The target was an Immunity 53 family protein from Streptomyces, or possibly one domain of it.

Target sequence: MISNLKVLQQWYAAACDGDWEHSYGIRIETTDNPGWILSVDLTRTALYGRMCERENQCADGSWASIKSDGFEFVAACDPGSLERVIGYFIEFATAGSE

Starting nanobody, numbered sequentially along the chain: QVQLVESGGGLVQAGGSLRLSCAASGRTSYIDYMAWFRQAPGKEREFVAAVRDDGVKKYADSVKGRFTISRDNAKNTVFLQMNSLKPEDTAVYYCAALILYIENPILIMEWYWGQGTQVTVSS

Co-folded model of the target and the binder:
Amino acid sequence: MISNLKVLQQWYAAACDGDWEHSYGIRIETTDNPGWILSVDLTRTALYGRMCERENQCADGSWASIKSDGFEFVAACDPGSLERVIGYFIEFATAGSE
Amino acid sequence: QVQLVESGGGLVQAGGSLRLSCAASGRTSYIDYMAWFRQAPGKEREFVAAVRDDGVKKYADSVKGRFTISRDNAKNTVFLQMNSLKPEDTAVYYCAALILYIENPILIMEWYWGQGTQVTVSS
Repeated sequence: MISNLKVLQQWYAAACDGDWEHSYGIRIETTDNPGWILSVDLTRTALYGRMCERENQCADGSWASIKSDGFEFVAACDPGSLERVIGYFIEFATAGSE
Repeated sequence: QVQLVESGGGLVQAGGSLRLSCAASGRTSYIDYMAWFRQAPGKEREFVAAVRDDGVKKYADSVKGRFTISRDNAKNTVFLQMNSLKPEDTAVYYCAALILYIENPILIMEWYWGQGTQVTVSS
């Protein structure tokens, strides 16, 4: 089974066209909540305009929240859930795709 | 709540320049993008330019090379320098801001809009 990080890397490489990655791209940052935020610019990608909203909380205190307004995909999570939100982006990016 | 106030619009001859500004106030704990959109009579609102909090900039193809977006994070203010203006640039220009904040465990992601400022470019 391939890791979510490796799949994200493959998606990023496929999105690069010599122009997109200069102005858009992907950000992964820490937050003071604490936790992580993952941002993916959807401009000039096949995902532009695709909406989503998804939230979960687990009994162990882990959580993730994701949203897309069609312009940007943004996910926030607890310190231990970065791999999970990368997986949510991959699900978002491949939804309805065959 | 967030309020956006545009200024700098007006009437200018073709080939001229204008500088728009827009200040955000209120609940502005994290502004990801600040942006300009425009709407000409009888047309849908269209993207013009955006600048992210780290300085990354985007432009619509129709304005690239003529318009420059910039941002003062300390004042939550965005600017649009519009050079080499054409009659086709005539529109109401709207300031917009993408506000992100976390009320653990919920991410809130909302666009806020100004009321618009008229730009008219005469032949």

All structures and binding outcomes described here came from computational prediction, not measurement.

The first variant carried P105R in the binder's CDR3, where the proline had rested against target Q57 and W63. With this mutation, the binder ended up with better predicted binding. Arginine kept the same partners, while binder N104 lost contact with W63. The contacts did not explain the gain, although replacing proline may have relaxed the loop. This variant became the working design.

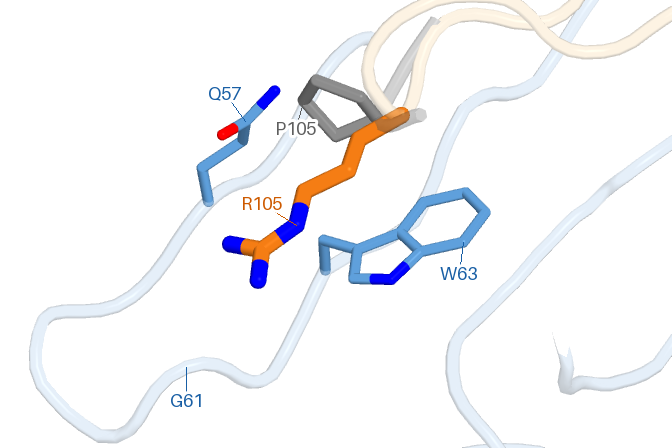
P105R beside target Q57, G61 and W63, with the old side chain in gray, the new one in orange and target residues in blue. In every panel, a dashed line is a polar contact in that particular model; the description keeps to bonds found in a majority of the models.

Next came K58Y+R105V+L107W. In CDR2, K58 had formed a salt bridge with target D41, hydrogen-bonded to T43 and touched Y24. R105 had lain against target Q57 and W63, while L107 had made backbone hydrogen bonds to target S65 and K67 and packed against S65, V74 and A76. In short, binding was likely much worse. No reliable complex emerged, so lost charge pairing and crowding by tryptophan remained only possible causes.

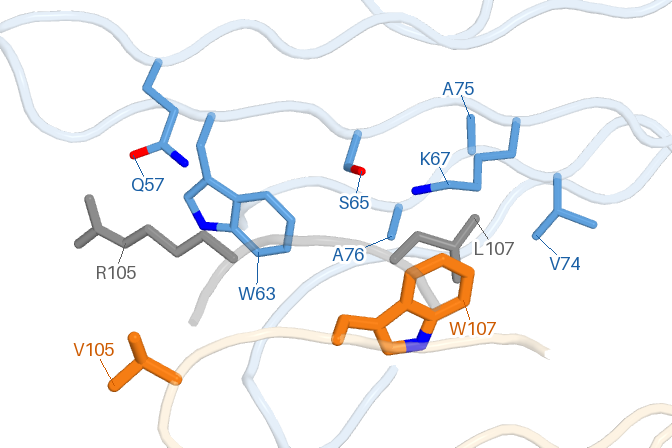
L107W and R105V, laid onto the earlier design's pose near target Q57, W63, S65, V74 and A76.

M109L replaced a CDR3 methionine that had touched target K67, D69, E72 and V74. It did not appreciably change predicted binding. Leucine kept K67, D69 and V74 and made a backbone hydrogen bond to K67, whereas binder L107 lost its own bond to that residue. Either flexible or branched aliphatic packing apparently sufficed, and the working design kept methionine.

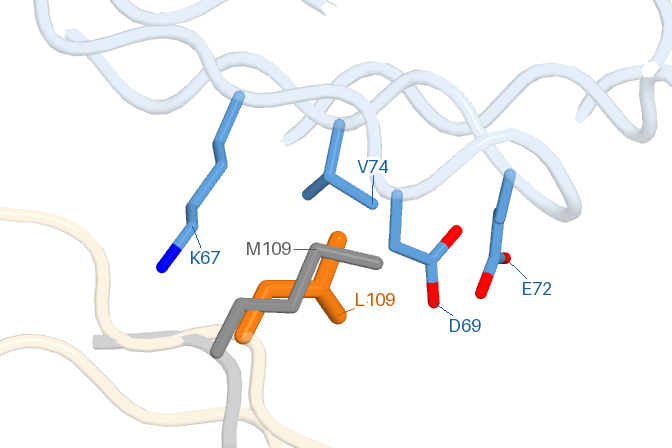
M109L among target K67, D69, E72 and V74.

D32L+D54K+L98N involved all three CDRs. Binder D32 and D54 had each formed a salt bridge with target R27, D32 had also lain near the like-charged E72, and L98 had grazed target D69 and E72. The binder ended up with worse predicted binding. L32 packed against target E72, K54 lay against R27, and N98 found no stable partner. Losing acidic partners for R27 was a plausible cause, though the mutations were not separated.

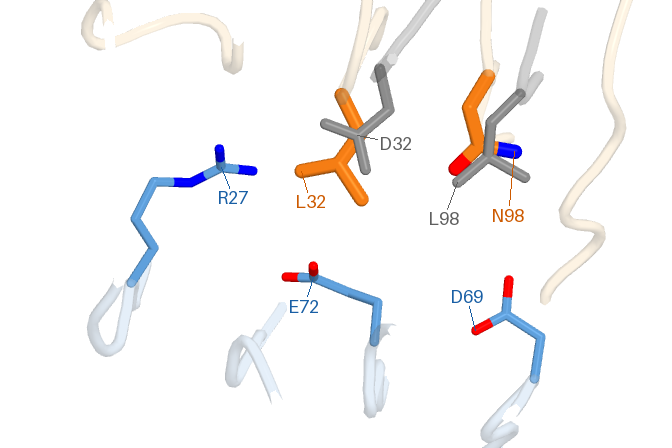
D32L and L98N with target R27, D69 and E72.

L98Y placed an aromatic ring where the CDR3 leucine had only brushed target D69 and E72. The outcome, in brief, was likely worse binding. Tyrosine hydrogen-bonded to E72, but binder Y33 and R52 lost their bonds to target D41, and binder D53 lost its salt bridge with target R27. Accommodating the ring may have disturbed the neighbouring loops.

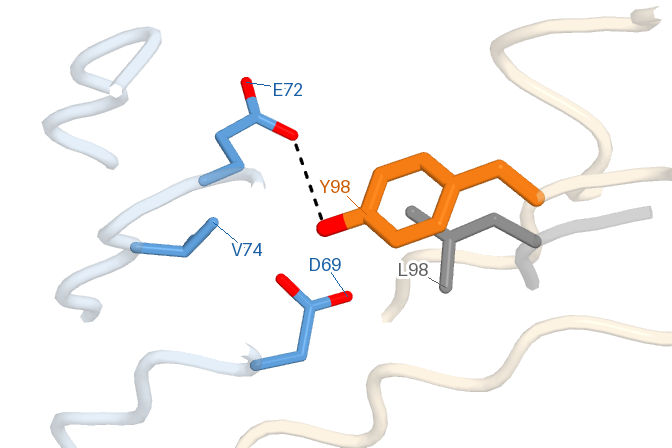
L98Y beside target D69, E72 and V74.

In D32N+Y33L+R52L, the original D32 had paired with target R27, Y33 had hydrogen-bonded to target D41, and R52 had bridged to D41 while lying against the like-charged R27. The combination hurt predicted binding. N32 and L33 made no lasting contacts, and L52 scarcely reached R27. Stripping several polar interactions from CDR1 and CDR2 probably outweighed any relief of repulsion.

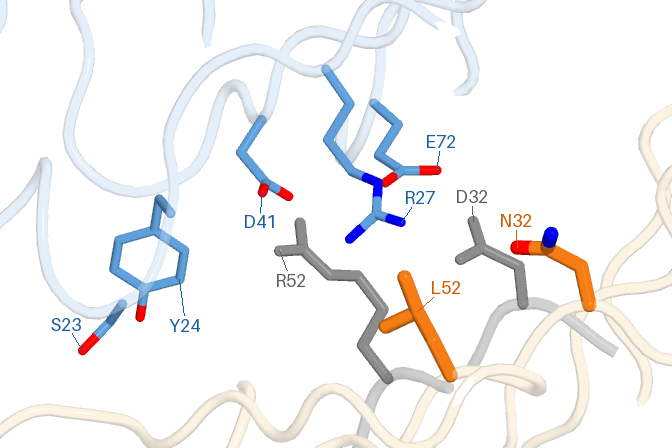
R52L and D32N near target Y24, R27, D41 and E72.

R52Y+R105G+I106V changed the binder arginine beside target R27 and D41, the arginine on target Q57 and W63, and the isoleucine packed against target E55. Here the binder ended up with far worse predicted binding. The complex could not be placed reliably, leaving no contacts to explain the result. Glycine may have loosened CDR3, but its effect was not isolated.

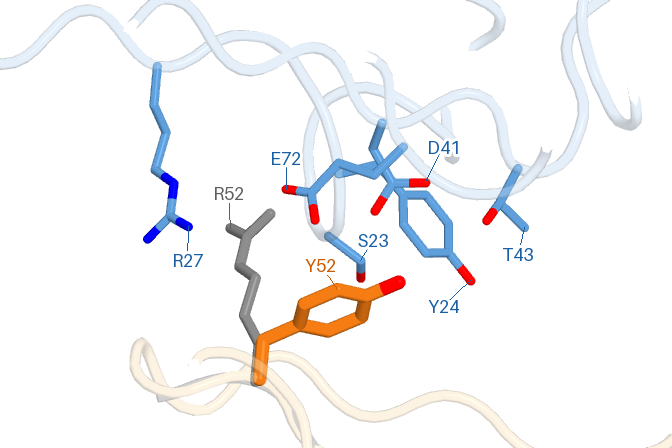
R52Y, laid onto the earlier design's pose among target R27, D41, T43 and E72.

M109Y enlarged the binder residue lying across target K67, D69, E72 and V74. Put briefly, binding was likely much worse. Tyrosine hydrogen-bonded to E72 and touched V74, but no longer packed against K67 or D69. Binder L107 lost its backbone bond to K67, as it had with the harmless M109L, so poor fit of the rigid ring was the likelier cause.

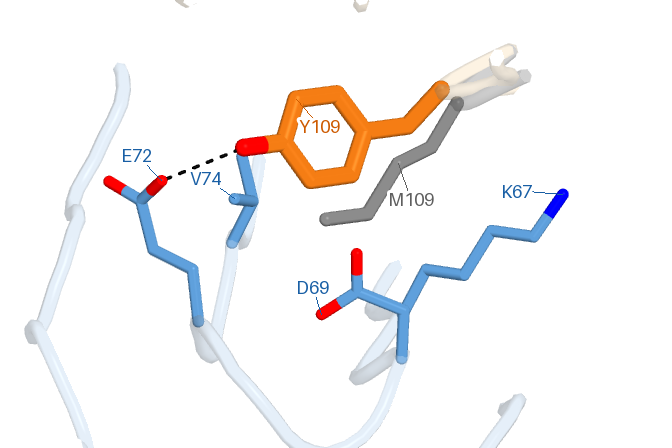
M109Y with target K67, D69, E72 and V74.

R105E reversed the charge of the binder residue resting on target Q57 and W63. This left predicted binding essentially unchanged. Glutamate kept the contact with W63 but not with Q57, suggesting that positive charge was unnecessary here. Arginine was retained.

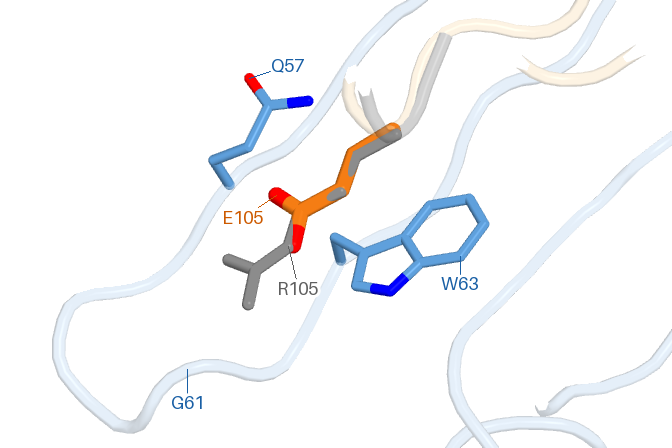
R105E beside target Q57, G61 and W63.

R105H put an imidazole ring in place of the same arginine against target Q57 and W63. The binder ended up predicted to bind about as well as before. Histidine touched both residues and added a hydrogen bond to Q57, without evident benefit. Since arginine, glutamate and histidine performed alike, the position seemed to accept varied polar side chains that reached W63. The working design was unchanged.

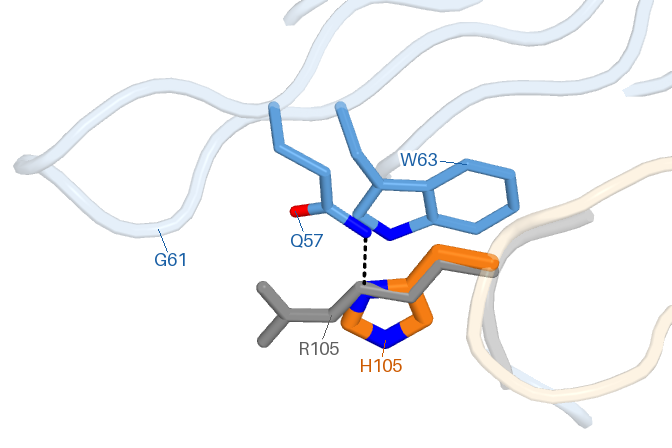
R105H near target Q57, G61 and W63.

I106S shortened the CDR3 residue that had packed against target E55. The short answer was likely no change in binding. Serine hydrogen-bonded to E55, and this polar interaction may have offset the lost packing. Isoleucine stayed in the working design.

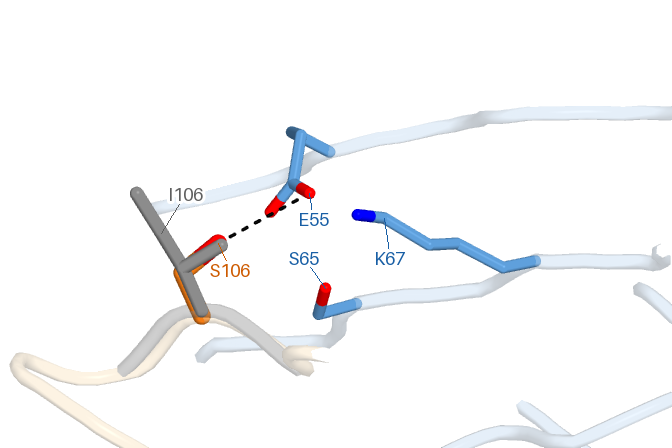
I106S with target E55, S65 and K67.

The next variant was K57T+L98R+M109L. Binder K57, in CDR2, had lacked a stable target contact, L98 had skimmed target D69 and E72, and M109 had covered target K67, D69, E72 and V74. Together, these mutations greatly improved predicted binding. R98 formed salt bridges with D69 and E72 despite the nearby target R27, L109 packed against K67, D69 and V74, and T57 grazed target S23.

The pose also shifted. Binder framework residue F37 met target F71 and binder W111 packed against D69, while binder D32 lost its bond to R27, and Y33 and R52 lost theirs to target D41. Pairing arginine with the acidic patch was the most plausible explanation, particularly as M109L alone had been neutral, but L98R was never tested by itself. All three mutations entered the working design.

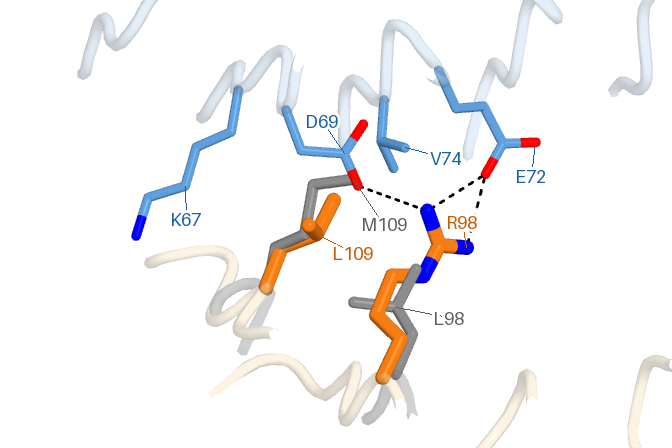
M109L and L98R among target K67, D69, E72 and V74.

L107Q altered the leucine that had made backbone hydrogen bonds to target S65 and K67 and packed against S65, K67, V74 and A76. With glutamine, the binder ended up with worse predicted binding. The backbone bonds survived, and new hydrogen bonds reached the target backbone at S65 and V74, but contact with A76 disappeared. These bonds apparently could not compensate for placing a polar amide on a largely nonpolar patch.

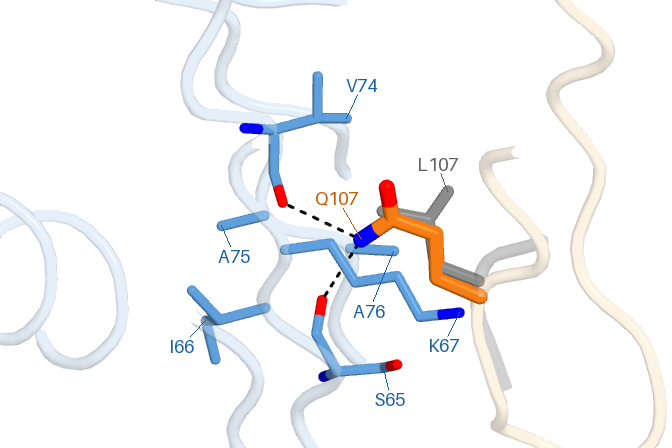
L107Q against target S65, K67, V74 and A76.

L107D introduced a negative charge at the same site, where leucine had covered target V74 and A76 and bonded to S65 and K67. In brief, binding was likely far worse. Aspartate lost both the packing and the backbone bonds and lay near the like-charged target E55, although binder I108 and L109 gained contacts. Repulsion and the cost of desolvating a carboxylate probably made it a poorer substitute than glutamine.

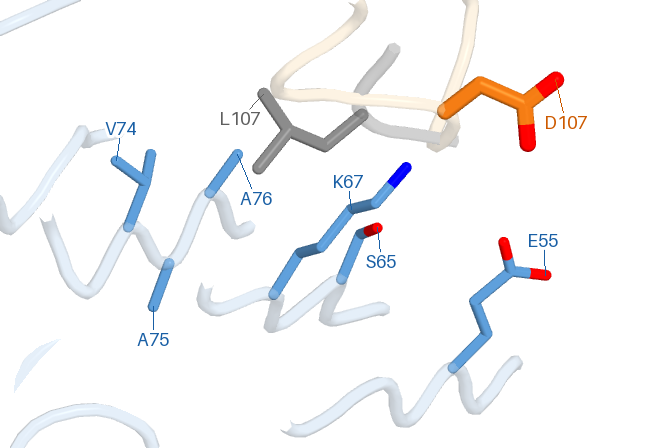
L107D near target E55, S65, K67, V74 and A76.

L100I+I106A+L109W lay wholly within CDR3. L100 had lightly touched target I37 and V74, I106 had rested on target E55, and L109 had packed against target K67, D69 and V74. These mutations severely hurt predicted binding. I100 and A106 made only glancing contacts. W109 kept leucine's partners and added target S68, but binder R98 lost its salt bridge with D69, and binder W111 its packing there. The indole may have crowded these neighbours, consistent with M109Y, though the other mutations could have contributed.

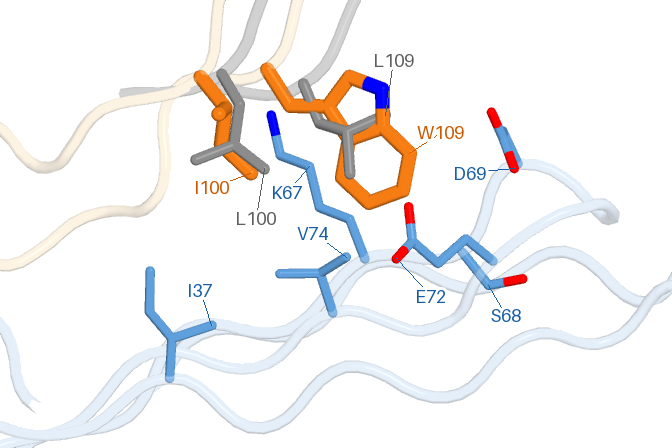
L109W and L100I with target I37, K67, S68, D69 and V74.

R105P+L107F+L109R restored proline in place of the arginine on target Q57 and W63, and replaced the leucines packed against target S65, K67, V74 and A76 (L107) and K67, D69 and V74 (L109). The binder ended up with much worse predicted binding. No dependable pose was obtained, so contacts offered no explanation. Undoing a favourable mutation, enlarging residue 107 and placing a cation near target K67 could each have played a part.

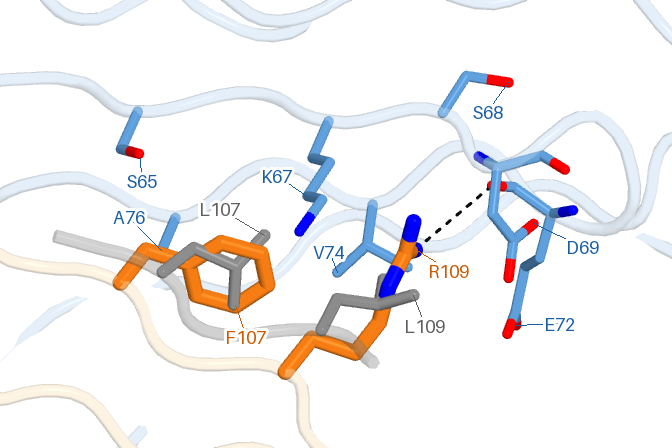
L107F and L109R, laid onto the earlier design's pose near target S65, K67, D69, V74 and A76.

The best design overall carried K57T+L98R+P105R+M109L. It had a confidently modelled interface and was predicted to bind far better than the starting nanobody.

Final sequence: QVQLVESGGGLVQAGGSLRLSCAASGRTSYIDYMAWFRQAPGKEREFVAAVRDDGVTKYADSVKGRFTISRDNAKNTVFLQMNSLKPEDTAVYYCAARILYIENRILILEWYWGQGTQVTVSS

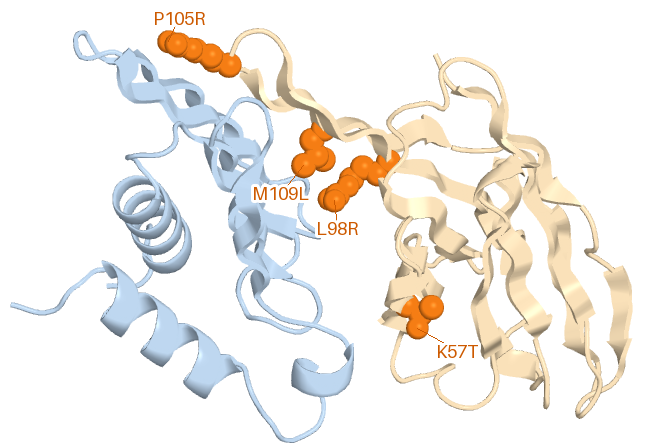
The final complex, with the target in pale blue, the binder in pale orange and side chains that differ from the start as orange spheres.

For this target, the predictions favoured an interface carried mainly by CDR3. Binder position 107 was best served by leucine, packed on target V74 and A76 with its backbone bonded to S65 and K67. Position 109 suited leucine or methionine, and arginine at 98, within the combination tested, complemented target D69 and E72. Position 105 preferred arginine, glutamate or histidine to proline against target W63, while 106 accepted either isoleucine or serine beside target E55. Further modelled support came from binder I102 on target N33, I37 and A76, W111 on target D69, K58 paired with target D41, and the framework, including F37 on target F71.

The predictions disfavoured polar and especially acidic residues at binder position 107, tyrosine at 98, bulky aromatics at 109, and removal of several polar CDR1 and CDR2 contacts at once. Added hydrogen bonds brought no predicted gain when they came at the expense of existing packing or salt bridges.